# Nanobody mutations at a calpastatin interface

The target was a bacterial protein annotated as calpastatin, possibly a single domain of it, and the binder was a 114-residue nanobody. All structures and statements about binding came from computation, and none was tested experimentally.

Target sequence: MPSLSALDRFSTAQAPQVADVLAELKRGRKLSHWMWYFFPQLRGLGVSSTAQFYGIESLDEAIAYLDHDVLGPRLRECVALMNTHRNKTAEQILGSVDAMKFRSSLTLFAKASGDEAVFIEALDRYFSGQPDPRTLDLLR

Starting nanobody: QVQLQESGGGLVQAGGSLRLSCAASGSLSSRYLMGWYRQAPGKQREFVAISDTTSINSAGSVKGRFTISRDNAKNTVYLQMNSLEPEDTAVYYCNVETNGIEYWGQGTQVTVSA

The two are predicted to dock like this:
């Protein structure tokens, strides 16, 4: 299993911003820059050092993320808040680039959880049930 | 606006060790990323290891052999490379990302002979 210290990069980045991020998600309008560490995606999809640093290394790390006492419940809460918006697209909430990161993140964590309902609902709601093919290819 | 000073490369036999260092100066944010990439001849540049002020991440291919560490007071990152193999031969580049901008060092050659 990945070390809990490796996952600390996420909890450390999240801690000062949690209240603001939850408020933005409840409102349905992302206003600040936090996508990398609240909705992480698989490493290899981005090229920047930020993308590498916050990239999830493997399916095993994604499973460990979901099992983490703080990170797992927080991700589920954030996705559940996204699922409350009936009349907005992911692009309207997050912006076009971050909507694609959201799709990639949902794809990864749906796979890591064995298709847990909160992630599948978000894929259905925002992406017509279609996972991110680049994420699936990297996981093969 | 950011300058990088790399050192520590060279020639080493397989199984040996090297320690790279990179010191950053200039306009650094309170939280910035600093780390290492490498490029072998004929290959694309690849991620090796990177840290912020408290946490690290590293490529699976080097876990257990390479250790990144950081001296925040000196804005310096180190890469301790142990159990070196000929496939580790590459130019190693220091990278800093601060204020959304990436800065690259000139690179230092690491050569691992059989």
């Amino acid at each position: 299993m990945p070390s809990l210290s490796a996952l600390d990069r996420f909890s450390t980045a999240q801690a000062p911003q949690v209240a603001d991020v939850l408020a933005e998600l409840k409102r349905g309008r992302k206003l600040s820059h936090w996508m990398w560490y609240f909705f992480p995606q698989l490493r290899g999809l981005g090229v920047s050092s930020t993308a590498q640093f916050y990239g999830i290394e493997s399916l095993d790390e994604a499973i460990a993320y979901l099992d983490h006492d703080v990170l797992g419940p927080r991700l589920r809460e954030c996705v559940a808040l996204m699922n409350t918006h009936r009349n907005k697209t992911a692009e309207q909430i997050l912006g076009s680039v971050d909507a694609m990161k959201f799709r990639s993140s949902l794809t990864l964590f749906a796979k890591a959880s064995g298709d847990e309902a909160v992630f599948i609902e978000a894929l259905d709601r925002y992406f017509s049930g279609q996972p991110d093919p680049r994420t699936l290819d990297l996981l093969r | 606006q950011v300058q990088l000073q790399e050192s520590g490369g060279g020639l080493v036999q397989a199984g040996g060790s090297l320690r790279l260092s990179c010191a950053a100066s200039g306009s650094l944010s309170s939280r910035y990323l600093m780390g290492w990439y490498r490029q072998a001849p004929g290959k694309q540049r690849e991620f090796v290891a990177i840290s912020d002020t408290t946490s690290i991440n590293s490529a699976g291919s080097v876990k257990g052999r390479f250790t990144i560490s950081r001296d925040n007071a000196k804005n310096t990152v180190y890469l301790q490379m142990n159990s070196l193999e000929p496939e580790d031969t590459a130019v190693y580049y220091c990278n800093v990302e601060t204020n959304g901008i990436e800065y690259w060092g000139q690179g230092t050659q690491v050569t691992v002979s059989a």

Residues are numbered sequentially along each chain, not by an antibody scheme. The starting design sat against a helical stretch of the target running from Ser49 to Tyr54. Target Phe53 was surrounded by the nanobody's Leu33 in CDR1 and Ile50, Asp52, Ser55 and Asn57 in CDR2. Target Ser49 formed hydrogen bonds with framework Tyr37 and with Asn95, Glu97 and Glu102 in CDR3. Framework Phe47 rested against target Arg43 and Gln52, and framework Lys63 made a salt bridge with target Glu57.

Each step mutated the current lead, meaning the best design up to that point, and was compared with it.

## CDR1 and CDR2 around target Phe53

Step 1 introduced L33N, and predicted affinity was lower. The nanobody's Leu33 had packed against target Ser49, Thr50 and Phe53, whereas the variant could not be placed on the target with confidence. A polar amide is probably a poor substitute for leucine beside an aromatic ring.

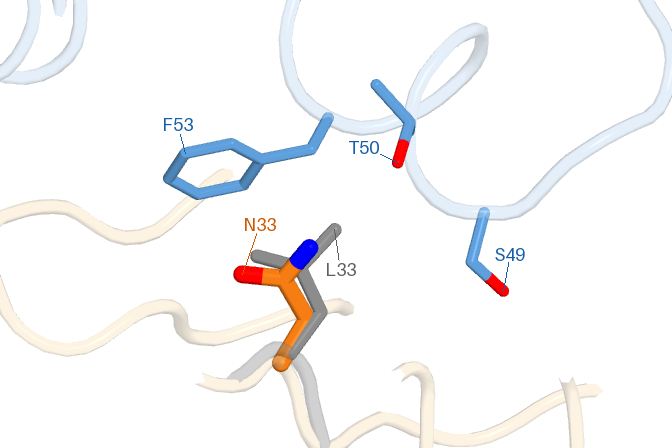
L33N overlaid on the earlier design's pose, with the old side chain gray, the new one orange, and target Ser49, Thr50 and Phe53 blue. Here and below, any dashes link polar atoms that lie close in one sampled model; only those that persist from model to model count as bonds in the text.

In step 2, R31L/S55A gave what was expected to be a weaker binder. Arg31 in CDR1 had only grazed target Ala13 and Tyr54, while Ser55 had lain against target Arg9 and Phe53. The pair removed a charge and a hydroxyl, but no reliable complex emerged to show which loss mattered.

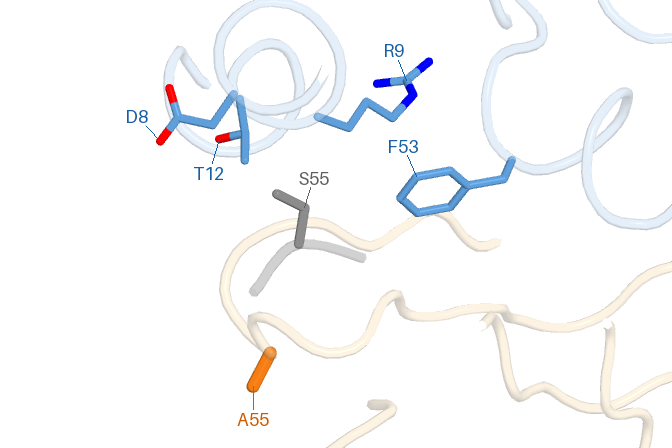
S55A overlaid on the earlier pose, near target Asp8, Arg9, Thr12 and Phe53.

Step 3 combined R31M/I50S and lowered predicted affinity, leaving the binding mode uncertain. The nanobody's Ile50 had contacted target Ser49 and Phe53, and serine offers much less nonpolar surface. That was a plausible cost, though it could not be separated from the replacement of Arg31.

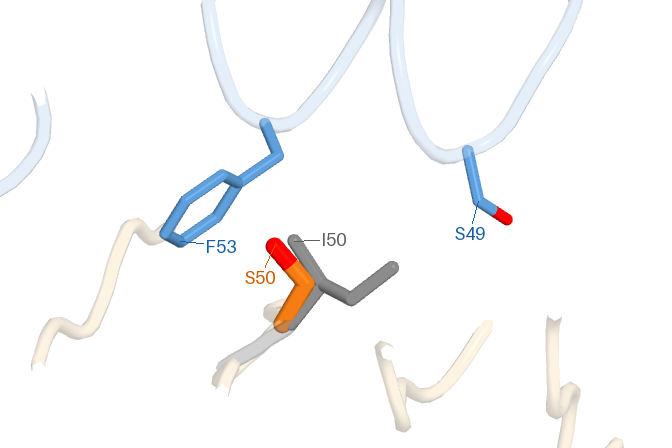
I50S overlaid on the earlier pose, beside target Ser49 and Phe53.

With S55L in step 4, the nanobody was expected to bind more weakly. Ser55 had fitted against target Arg9 and Phe53, and the leucine variant had no dependable placement. The site may have had too little room for a branched, bulkier side chain.

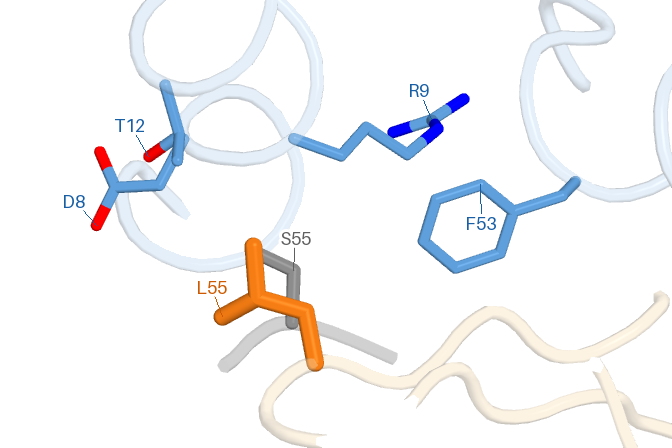
S55L with target Asp8, Arg9, Thr12 and Phe53.

Predicted affinity also fell for I50P/N57L in step 5. Besides touching target Phe53, the nanobody's Asn57 had hydrogen-bonded to target Arg43 and the backbone of Gln52 and Phe53. Leucine cannot make those bonds, and proline in place of Ile50 could distort the strand leading into CDR2. With the complex unresolved, either mutation might have been responsible.

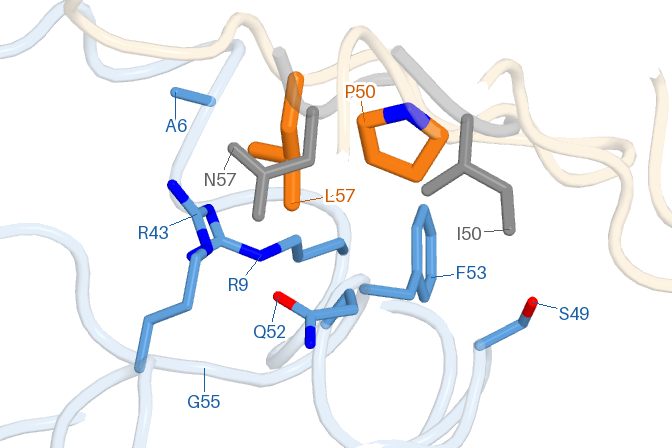
I50P/N57L overlaid on the earlier pose, among target residues including Arg9, Arg43, Ser49, Gln52 and Phe53.

Step 6 made the mutation I56V, and predicted affinity was much higher. Ile56 in CDR2 had brushed target Arg9 and Phe53; valine did the same and also lightly touched Ala6. Such marginal contacts did not explain so large a gain, although the shorter side chain may have let the loop settle better. This variant became the current lead.

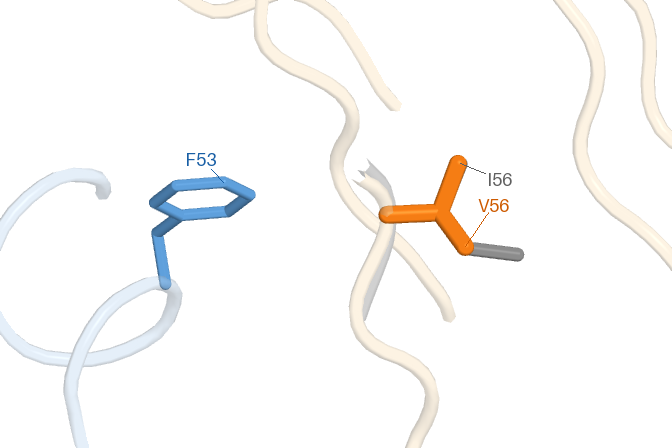
I56V beside target Phe53.

The D52Y/T54L variant of step 7 was expected to be a much weaker binder. The nanobody's Asp52 had packed against target Phe53, and its Thr54 had just reached target Thr12. Both replacements were larger and more hydrophobic and may have crowded the loop, but no trustworthy pose was available to confirm this.

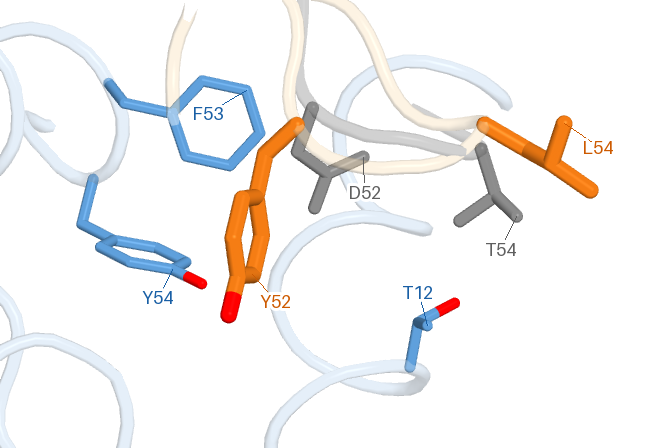
D52Y/T54L with target Thr12, Phe53 and Tyr54.

For S55G/N57R in step 8, predicted affinity was far lower and the docking uncertain. In the current lead, the nanobody's Ser55 and Asn57 both touched target Arg9, and Asn57 retained its hydrogen bonds. A long, positive side chain near target Arg9 and Arg43 could be both crowded and repelled, although this step did not separate it from the glycine.

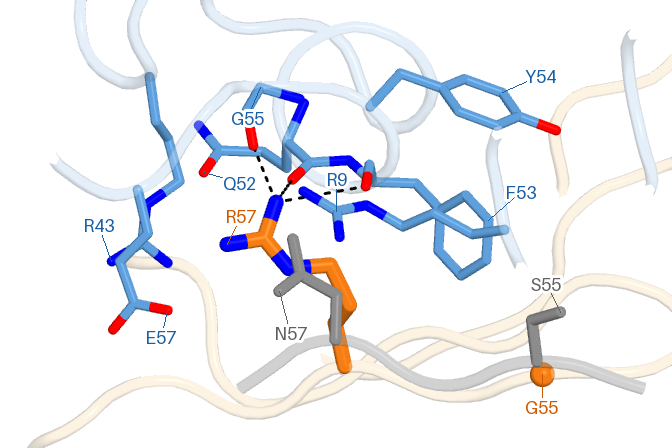
S55G/N57R among target residues including Arg9, Arg43, Gln52 and Phe53.

Step 9 tested R31K, which was expected to bind more weakly. The mutation kept the positive charge in CDR1, and neither arginine nor lysine held a persistent contact with the target. Direct contacts therefore did not account for the decline.

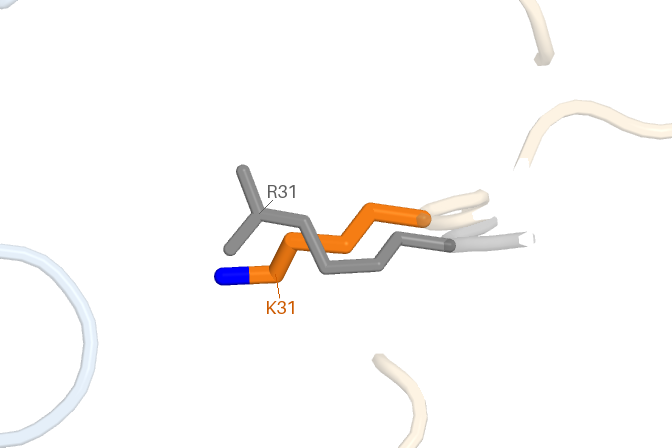
R31K, with no target residue near enough to be drawn.

In step 10, D52N/N57W sharply reduced predicted affinity, and no convincing complex was obtained. The first mutation neutralized a nanobody side chain lying against target Phe53. The second put a large indole where asparagine had fitted among target Arg9, Arg43, Gln52 and Phe53. Crowding was a reasonable explanation, but the lost charge may have contributed.

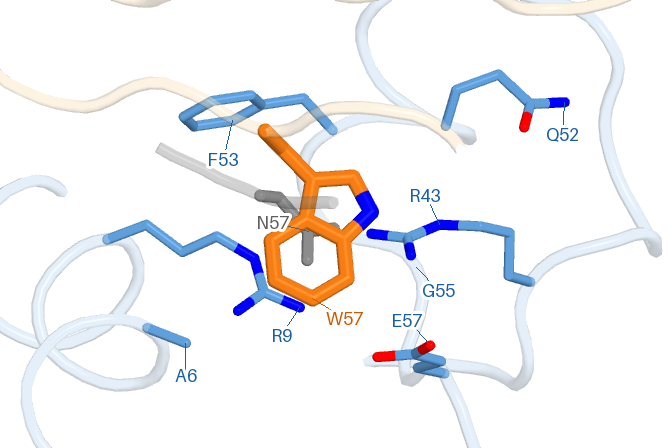
N57W among target residues including Arg9, Arg43, Gln52 and Phe53.

## CDR2 and CDR3 along the target's Ser49 helix

Step 11 paired V56N/E102K, and the result was expected to be a far weaker binder. The nanobody's Val56 had lightly touched target Ala6, Arg9 and Phe53, while Glu102 had hydrogen-bonded to the side chain and backbone of target Ser49. One position became polar and the other reversed its charge. The variant lacked a credible pose, and the two effects could not be told apart.

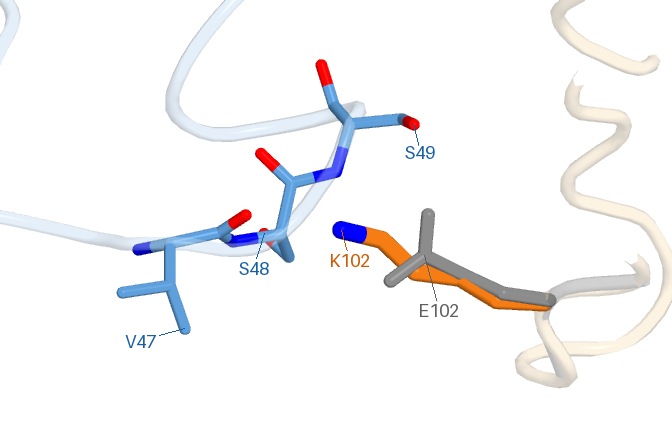
E102K overlaid on the earlier pose, near target Val47, Ser48 and Ser49.

N57A, in step 12, raised predicted affinity. Alanine gave up the asparagine's hydrogen bonds but still packed against target Arg9 and Phe53, and the backbone of the nanobody's Ser58 gained a hydrogen bond to target Arg43. A small side chain apparently let the main chain engage that arginine, which also fitted the poor predictions for variants carrying leucine, arginine or tryptophan here. N57A joined I56V in the current lead.

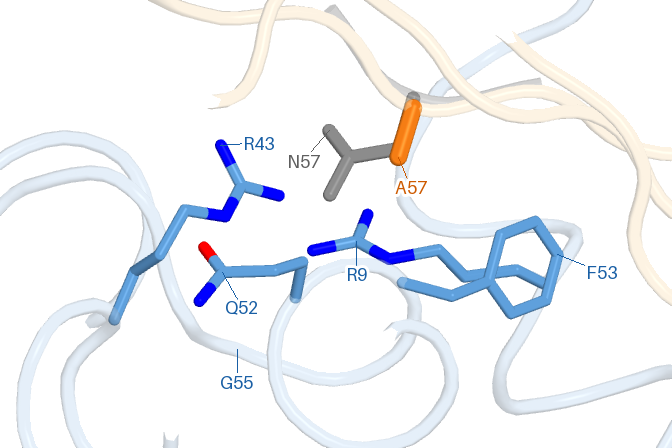
N57A with target Arg9, Arg43, Gln52, Phe53 and Gly55.

Step 13 introduced I50M/T53S and yielded what was expected to be a stronger binder. The nanobody's Met50 kept the packing against target Phe53 but lost isoleucine's contact with Ser49. Its residue 53 had no lasting target contact as either threonine or serine. Flexible methionine may have adapted better to the aromatic ring, but neither mutation was tested alone. Both were carried forward into the current lead.

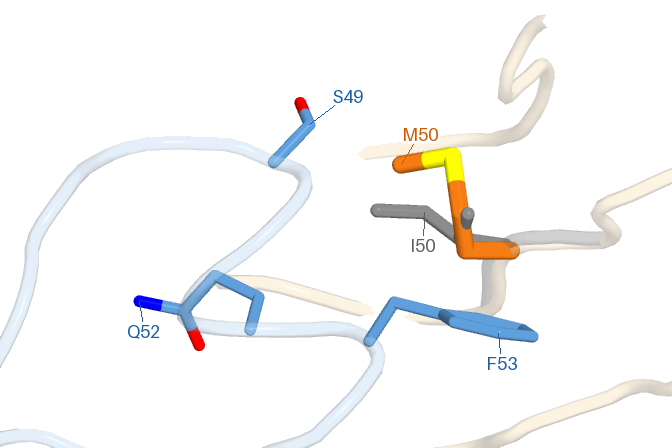
I50M beside target Ser49, Gln52 and Phe53.

After S55I in step 14, predicted affinity was much lower. Isoleucine touched target Asp8 as well as Arg9, and hydrogen bonds appeared from the nanobody's Arg31 to target Tyr54 and from Glu97 to the backbone of target Ser49. These added contacts did not explain the drop. As with leucine, a bulky nonpolar group may have fitted poorly against this charged part of the target's N-terminal helix.

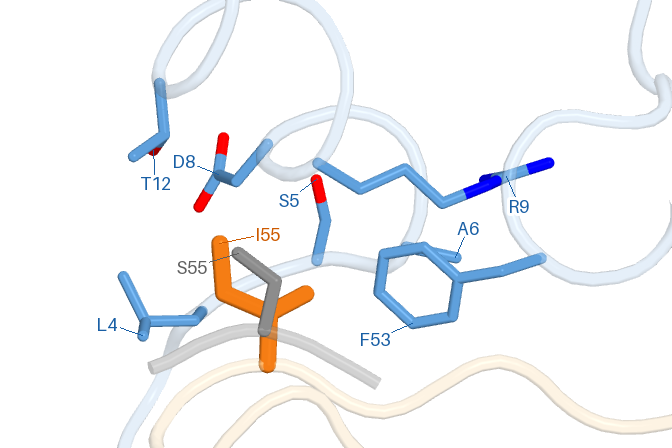
S55I among target residues including Asp8, Arg9, Thr12 and Phe53.

Step 15, E102A, left predicted affinity about the same. Alanine lost the glutamate's packing against target Ser48 and its hydrogen bond to Ser49. Meanwhile, the nanobody's Met50 came into contact with target Ser49 and Glu97 bonded to that residue's backbone, possibly compensating. The glutamate seemed dispensable, but the mutation was not retained.

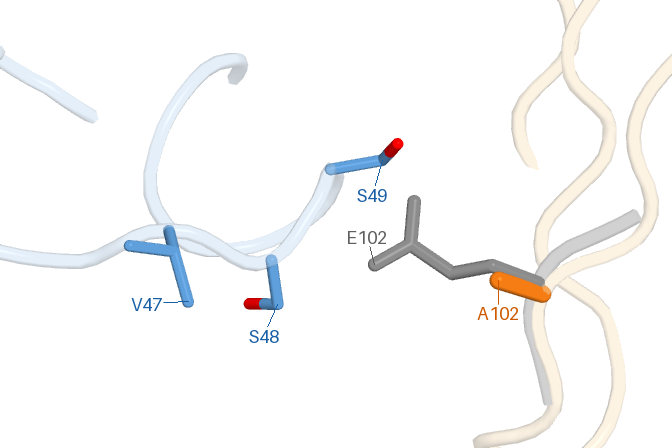
E102A near target Val47, Ser48 and Ser49.

S55G was tested alone in step 16 and was expected to bind about as well as the current lead. Glycine lost the serine's packing against target Arg9 and only skimmed Phe53. The nanobody's Met50 gained contact with target Ser49, while its Gly60 lost a backbone hydrogen bond to target Glu57. This tolerance pointed to N57R as the likelier problem in step 8, though the background differed. Ser55 was kept.

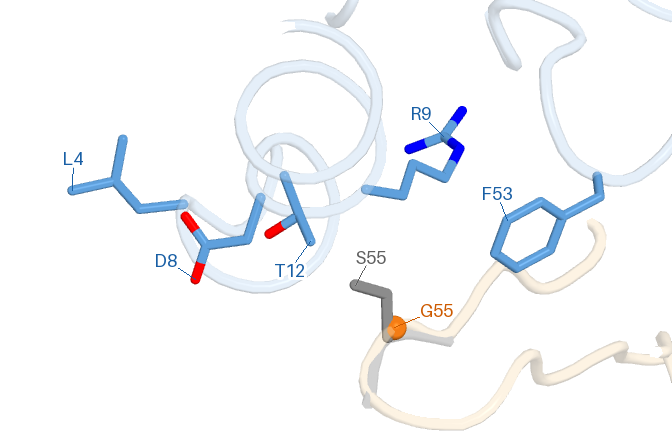
S55G with target Leu4, Asp8, Arg9, Thr12 and Phe53.

## CDR1 and CDR3 beside target Ser49

The L33W variant in step 17 was expected to be a much weaker binder. Tryptophan still packed against target Thr50 and Phe53 but no longer against Ser49, and framework Tyr37 lost contact with target Gln52. New contacts from the nanobody's Arg31 to target Tyr54, and from Met50 and Glu97 to target Ser49, did not make up the difference. The large ring may have shifted the helix within its cradle.

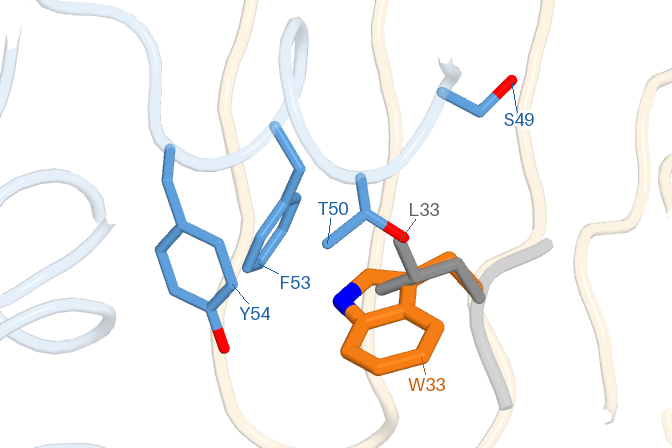
L33W with target Ser49, Thr50, Phe53 and Tyr54.

Step 18 made the mutation N95Q, for which predicted affinity was lower. Glutamine preserved the hydrogen bond to target Ser49, but the nanobody's Glu102 switched from that serine's side chain to its backbone. Since removing the Glu102 side chain had been tolerated, the switch alone was an unlikely cause. The longer amide may simply have fitted less well.

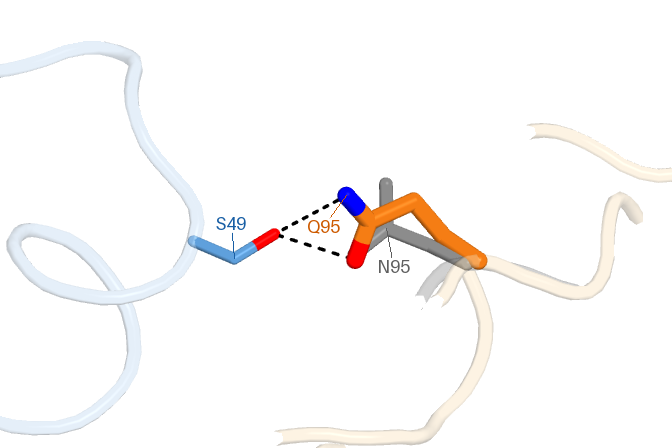
N95Q beside target Ser49.

## The resulting complex

The best design was the lead from step 13, carrying I50M/T53S/I56V/N57A, all in CDR2. Its interface was modelled with confidence, and it was expected to be a much stronger binder than the starting nanobody.

Final nanobody: QVQLQESGGGLVQAGGSLRLSCAASGSLSSRYLMGWYRQAPGKQREFVAMSDSTSVASAGSVKGRFTISRDNAKNTVYLQMNSLEPEDTAVYYCNVETNGIEYWGQGTQVTVSA

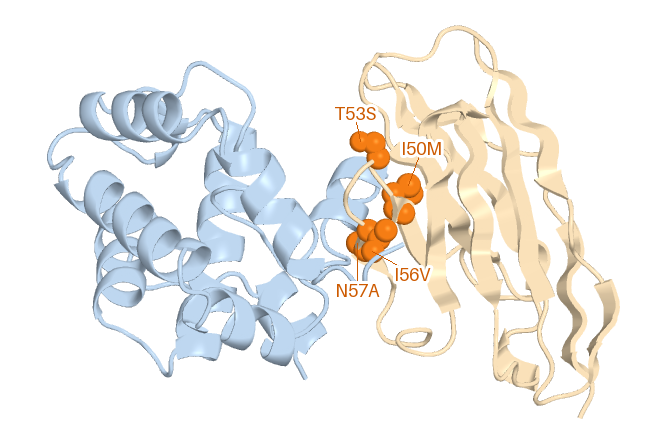
The whole final complex, with the target pale blue, the nanobody pale orange and the side chains that differ from the start shown as orange spheres.

## What the target favored

The predictions favored a close, largely nonpolar fit around target Phe53, supplied by the nanobody's Leu33, Met50, Asp52 and Ala57. At position 33, medium-sized leucine was preferred to both asparagine and tryptophan. Methionine at 50 and aspartate at 52 belonged to the best design, but these positions were only ever changed alongside others.

Toward target Arg9 and Arg43, the predictions favored small nanobody side chains: serine or glycine at 55, valine over isoleucine at 56, and alanine at 57, with the Ser58 backbone bonding to Arg43. Around target Ser49 and Thr50, the best model kept polar partners in Tyr37, Asn95 and Glu97, with asparagine preferred to glutamine at 95; Glu102 could give way to alanine. Framework Phe47 covered target Arg43 and Gln52.

The predictions argued against bulk at nanobody positions 33 and 55, and probably 57, and against exchanging Arg31 for lysine despite its lack of a steady contact. Extra contacts alone were a poor guide to predicted affinity, and shortening a side chain at the edge of the site gave the largest predicted gain.